A loop tryptophan, accompanied by a tyrosine on a strand, marked the modelled binding site on the target, an S-protein homolog from Maleae. The binder was a helical miniprotein of 93 residues. All structures were generated by a model, and all effects on binding were predicted from them, not measured.

Target sequence: MAASSSSLIRNSAFLLVLTFLVTVTSTARYVGALHIDVKLTNDLGAGLNLTVHCKSIEDLGVHVVPYNGFYNFTMDLSFFEVPPHYCQFKWKNVTYPWFLIYDQSRDWNLCRNYCPWSIKQQRLCMRTSNSGATKEHCYTWGS

Starting binder sequence: MVDLDAMSDEELKEFIQEFADEKVDNLRKFVEQAKGDRELQEMALAYAEKLKGEIGVAGDYVAERDPEFGERLVRRSNRAIEELVEEIRRDMQ

Predicted structure:
Amino acid sequence: MAASSSSLIRNSAFLLVLTFLVTVTSTARYVGALHIDVKLTNDLGAGLNLTVHCKSIEDLGVHVVPYNGFYNFTMDLSFFEVPPHYCQFKWKNVTYPWFLIYDQSRDWNLCRNYCPWSIKQQRLCMRTSNSGATKEHCYTWGS
Amino acid sequence: MVDLDAMSDEELKEFIQEFADEKVDNLRKFVEQAKGDRELQEMALAYAEKLKGEIGVAGDYVAERDPEFGERLVRRSNRAIEELVEEIRRDMQ
Repeated sequence: MAASSSSLIRNSAFLLVLTFLVTVTSTARYVGALHIDVKLTNDLGAGLNLTVHCKSIEDLGVHVVPYNGFYNFTMDLSFFEVPPHYCQFKWKNVTYPWFLIYDQSRDWNLCRNYCPWSIKQQRLCMRTSNSGATKEHCYTWGS
Repeated sequence: MVDLDAMSDEELKEFIQEFADEKVDNLRKFVEQAKGDRELQEMALAYAEKLKGEIGVAGDYVAERDPEFGERLVRRSNRAIEELVEEIRRDMQ
């Protein structure tokens, strides 16, 4: 009986302590727990649908985006860093090479947690909104 | 916001172990997504090298408190990563 009563009390106190530790460690693990939004706008030109296929640790699926439309996805900033994300773009039966669309070490200081990309026929550009001046960082296909 | 210096030795070791495990698991998942695509497989190889570097830094940090733990963590994590790298290379052929 005493061992049974001590076990029940210890289990209740353990659950309260464990709940507290999980809350504290979850808060600590969520330091910098932000959403990172990537937006991919079809700026190819009238009449051109953009096919977007993005992958990382999961397959984000194939999306067809009309001109001036967009596809976006949100990444939870994990406790330690989000994994890189790659996208493949296609239009008019031409498929372009996989592009590293999000890399936290490259992009954190450029777009922070909102990364708008303009997908054009000759290049793709990310527009930064930090520091008060609008800048674009452009990449050619295959770079 | 997380102050690693304020953690107890056991808390830090648990934290760094979870860090390394998450990185290896992320690589494993990405290797699965890259199957059959040589371009993505090349990117997975580059990611694997980056992860070994990050795990090495984490291992050095925790080694100030427990050198044997740091060395074991880096060795085991890098072995798991190299096994995934071998899987990539076999699939590329």

Each candidate carried binder mutations and was compared with the reference, the best design up to that point. The first, M43K, replaced a second-helix methionine that lay against target Tyr86 and Trp98. It was predicted to stabilize the complex and became the reference. In a shifted pose, the lysine retained Tyr86 but left Trp98, as did the packing of binder Asp37. Lysine may suit this position because its carbon chain can cover a ring while its charge stays solvated.

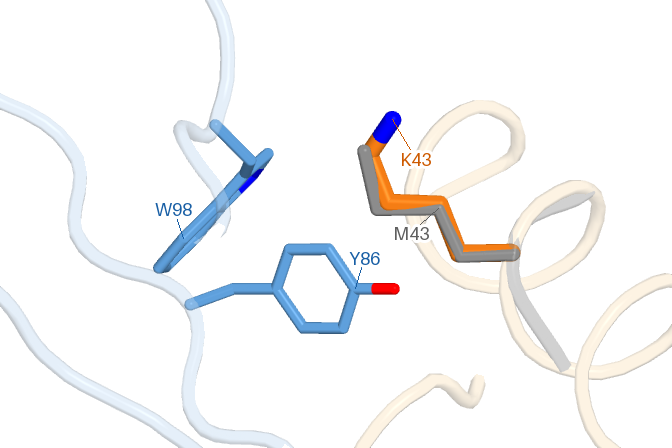
M43K beside target Tyr86 and Trp98, with the old binder laid onto the new pose (old side chain gray, new orange, target residues blue). The close-ups each come from a single predicted structure, whose polar contacts are dashed; the description keeps to bonds found in a majority of the models.

L40F enlarged a leucine one turn away that also touched target Tyr86 and Trp98. Predicted affinity was essentially unchanged, and the reference stayed. The phenylalanine added target Lys55, but the pose moved and binder Lys23 lost its salt bridge to target Glu81, possibly offsetting the gain.

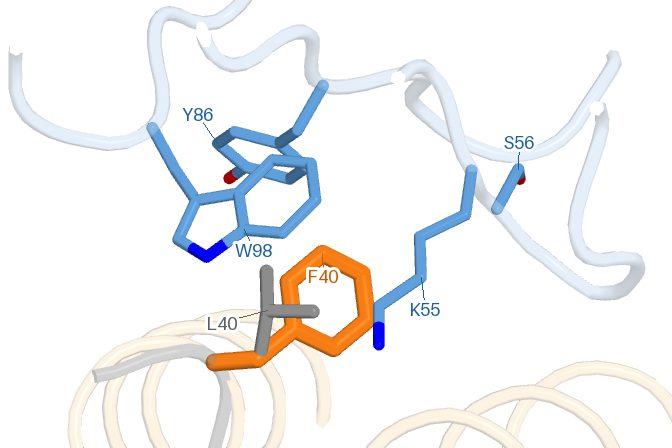
L40F with target Lys55, Ser56, Tyr86 and Trp98.

F30S removed a first-helix ring that rested on target Ser56 and Tyr86. Predicted affinity decreased sharply. No reliable pose emerged, perhaps because a small polar side chain left this nonpolar contact unfilled.

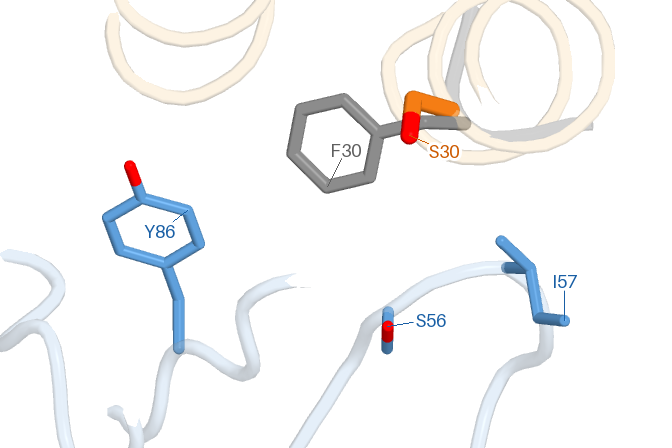
F30S laid onto the earlier pose, near target Ser56, Ile57 and Tyr86.

F30I substituted a branched hydrophobic residue for the same ring against target Ser56 and Tyr86. This candidate was far inferior by the score. Its placement was also uncertain, suggesting that hydrophobicity alone was insufficient in this background.

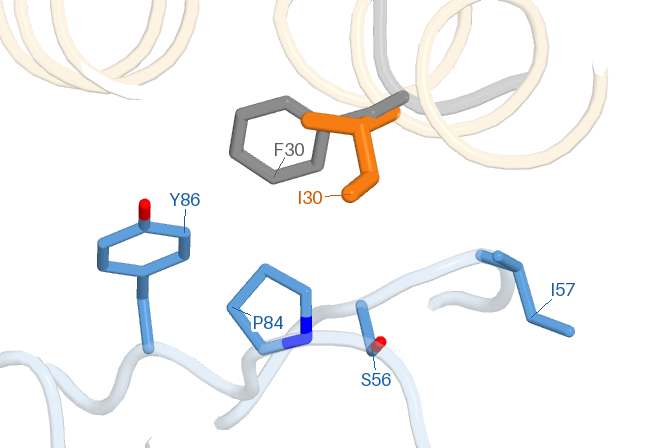
F30I with target Ser56, Ile57, Pro84 and Tyr86.

N26M replaced a first-helix asparagine lying on target Ile57 and Pro83. It was predicted to destabilize the complex. The methionine only grazed those residues and target Ser78 and Glu81, so a longer nonpolar chain apparently fitted this partly polar spot poorly.

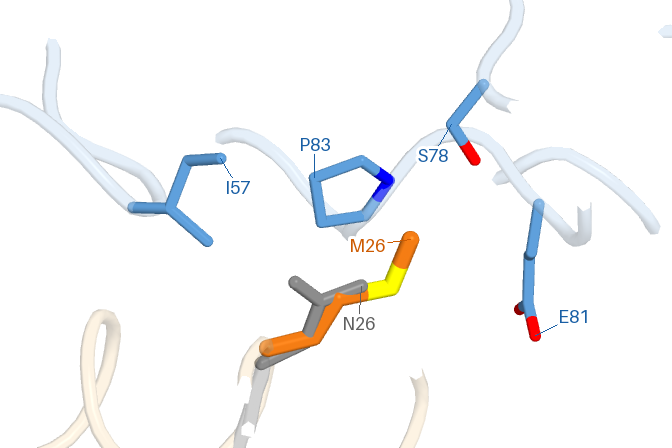
N26M with target Ile57, Ser78, Glu81 and Pro83.

In I16V+K43Q+E64A, only the lysine had held a steady contact, with target Tyr86. A large decrease in affinity was predicted. The binder could not be placed confidently, and the loss could not be assigned to any single mutation.

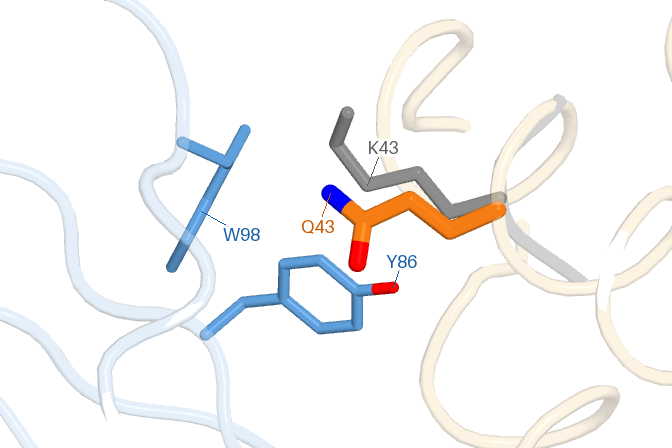
K43Q laid onto the earlier pose, beside target Tyr86 and Trp98.

F30L returned to the phenylalanine on target Ser56 and Tyr86. The complex was predicted to be strongly destabilized. Leucine kept Ser56 but exchanged Tyr86 for Pro84, and in the shifted pose binder Glu39 lost its packing and backbone hydrogen bond with target Trp98. Weaker coverage of the aromatic pair probably outweighed new contacts elsewhere.

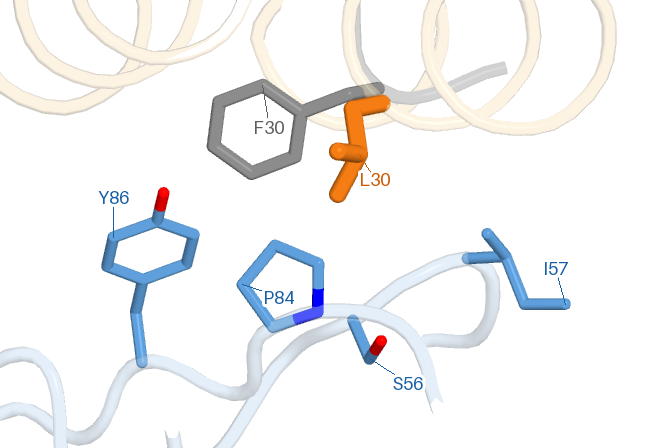
F30L with target Ser56, Ile57, Pro84 and Tyr86.

E22N+K43R+V57I altered a glutamate that hydrogen-bonded to target Ser78 and lay on Phe80, the lysine on target Tyr86, and a valine with no steady partner. By the score, it was much inferior to the reference. No dependable pose was found. Shortening the glutamate or introducing the bulkier arginine might have contributed, but neither was tested alone.

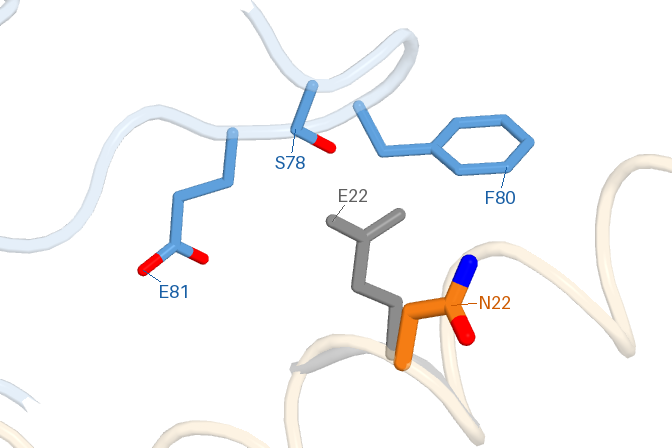
E22N laid onto the earlier pose, near target Ser78, Phe80 and Glu81.

F30I+L40F+D60Q changed the phenylalanine on target Ser56 and Tyr86, the leucine on target Tyr86 and Trp98, and a second-helix aspartate without steady contact. Predicted affinity increased, and all three mutations entered the reference. The pose shifted, placing Ile30 on target Ile57 and Pro84 and Phe40 on target Lys55, Tyr86 and Trp98. Gln60 found no steady partner, while binder Lys50 gained a hydrogen bond to target Ser105. Neither F30I nor L40F had helped alone, so the new ring may have compensated at Tyr86 for the one removed, although a role for D60Q could not be excluded.

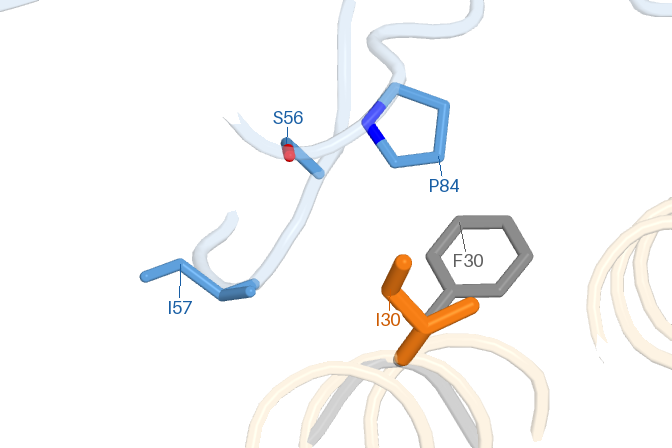
F30I near target Ser56, Ile57 and Pro84, with the old binder laid onto the new pose.

Q33M+K43E+K50A affected three interface residues. Gln33 had a backbone hydrogen bond with target Lys55 and lay along Ile57, Glu58 and Asp59. Lys43 now touched both target Tyr86 and Trp98, and Lys50 formed a salt bridge with target Asp103 besides bonding to Ser105. The candidate was inferior by the score. As the pose moved, Met33 lost target Ile57, Glu43 lost target Trp98, and Ala50 lost both partners. Removing the salt bridge was a plausible cost, though not an isolated one.

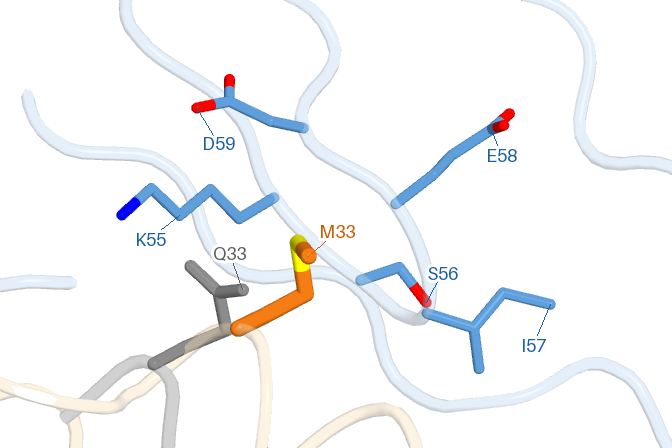
Q33M with target Lys55, Ser56, Ile57, Glu58 and Asp59.

L51I exchanged a second-helix leucine that made no steady target contact. The mutation was predicted to stabilize the complex and was carried forward. Isoleucine made no such contact either, but binder Asn26 gained a hydrogen bond to target Glu81. Any benefit was presumably indirect, perhaps through adjusted helix packing.

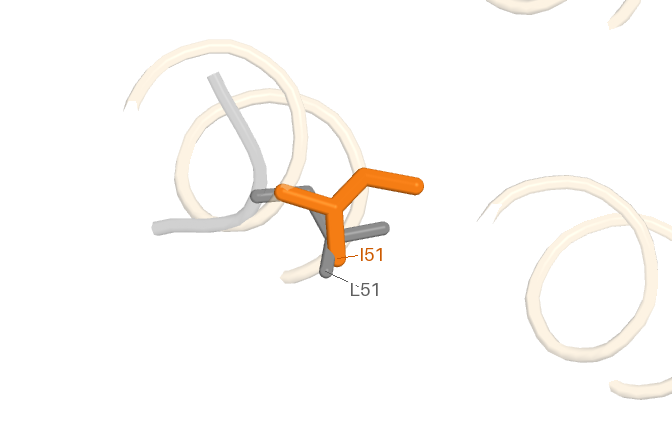
L51I, with no target residue close enough to be drawn.

E18A truncated a first-helix glutamate resting on target Phe80. The score was about level, and the mutation was not kept. Alanine still touched the ring, and binder Glu22 gained hydrogen bonds to the backbone of target Phe79 and Phe80. The carboxylate at position 18 therefore seemed dispensable.

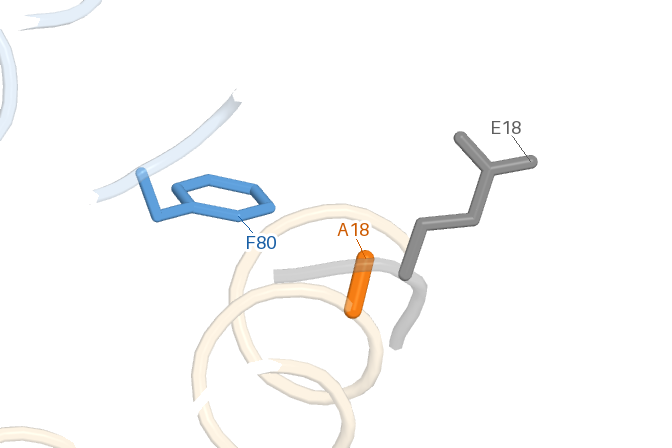
E18A beside target Phe80.

V2S changed a valine in the N-terminal loop that only brushed target Thr25. No appreciable change in affinity was predicted, so the reference was retained. The serine lay against target Val22, a peripheral contact that apparently mattered little.

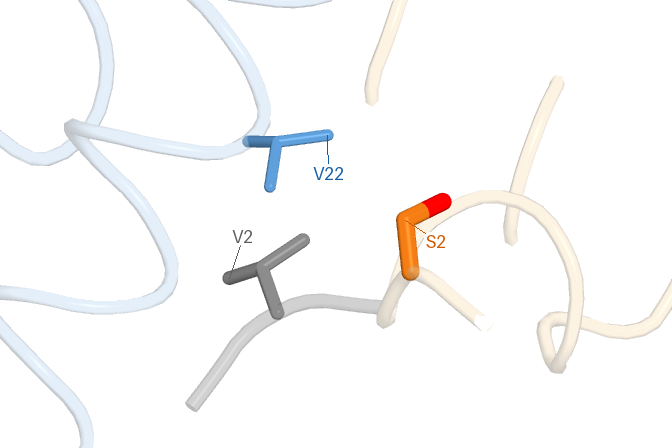
V2S near target Val22, with the old binder laid onto the new pose.

F19V shrank a first-helix phenylalanine set against target Phe20 and Phe80. Predicted affinity decreased. Valine reached both rings, but probably buried less of their surface.

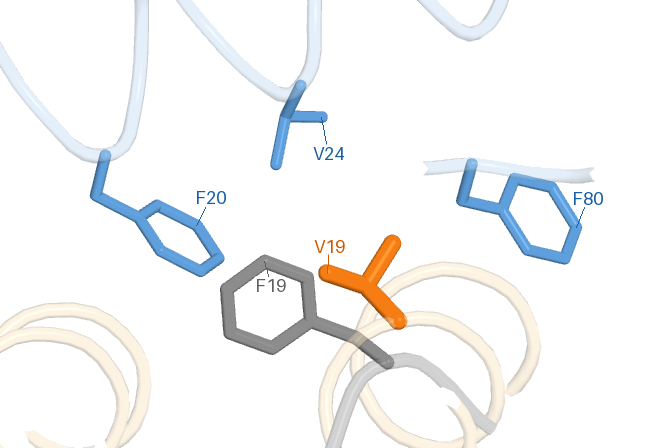
F19V with target Phe20, Val24 and Phe80.

F40E put a charge in place of the ring on target Lys55, Tyr86 and Trp98. It was predicted to destabilize the complex severely. No trustworthy pose resulted. Despite the nearby lysine, a carboxylate was probably a poor substitute for nonpolar packing on two aromatic residues.

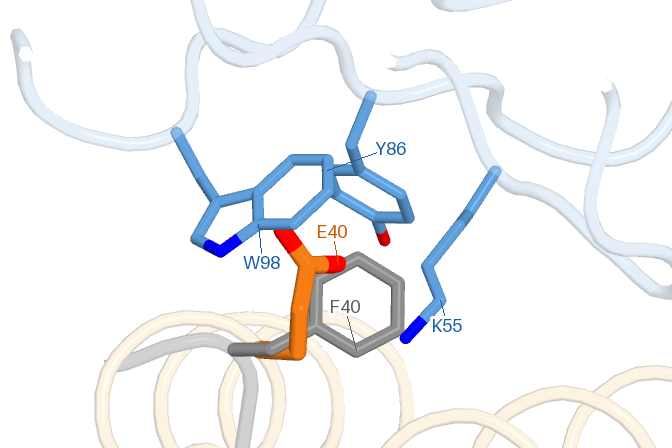
F40E laid onto the earlier pose, near target Lys55, Tyr86 and Trp98.

M1Y replaced the terminal methionine, which made marginal contact with target Arg29. This candidate was inferior by the score. The pose shifted and the tyrosine merely skimmed target Ser26; these faint contacts did not explain the loss.

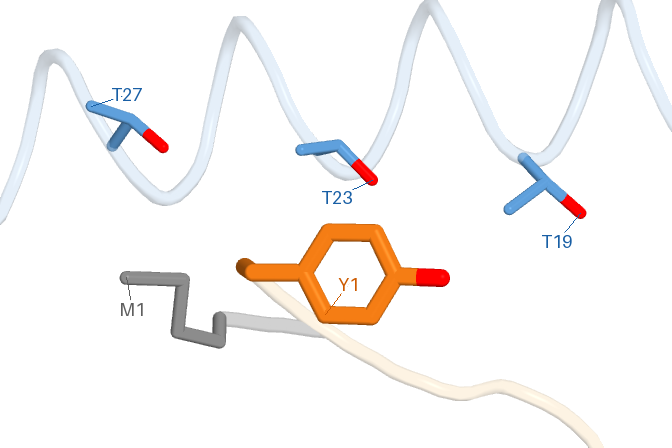
M1Y near target Thr19, Thr23 and Thr27, with the old binder laid onto the new pose.

The best design overall carried F30I+L40F+M43K+L51I+D60Q. It was far superior to the starting binder by the score, and its interface was modelled with confidence.

Final binder sequence: MVDLDAMSDEELKEFIQEFADEKVDNLRKIVEQAKGDREFQEKALAYAEKIKGEIGVAGQYVAERDPEFGERLVRRSNRAIEELVEEIRRDMQ

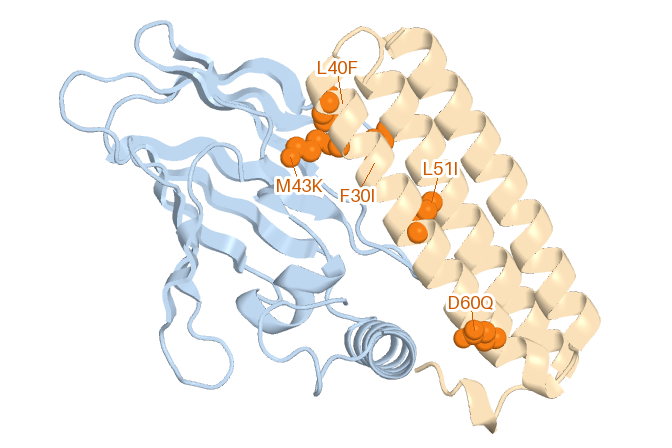
The final complex, with the target pale blue, the binder pale orange and the side chains that differ from the start as orange spheres.

Overall, the predictions favored nonpolar coverage of two aromatic patches on the target. At Tyr86 and Trp98, they favored a hydrophobic residue at binder position 40, lysine at 43, and a ring at position 30 or 40; Ile30 was favorable only together with Phe40 and Gln60. At target Phe20 and Phe80, they preferred phenylalanine to valine at binder position 19, while position 18 tolerated alanine. The favored design also made polar contacts from binder Glu22 to target Ser78, from binder Lys23 and Asn26 to target Glu81, from binder Gln33 to target Lys55, and from binder Lys50 to target Asp103 and Ser105, though most were not tested individually. Behind the interface, isoleucine was preferred at binder position 51. The predictions disfavored glutamate at binder position 40, methionine at 26, tyrosine at 1, and shrinking Phe30 without compensating changes.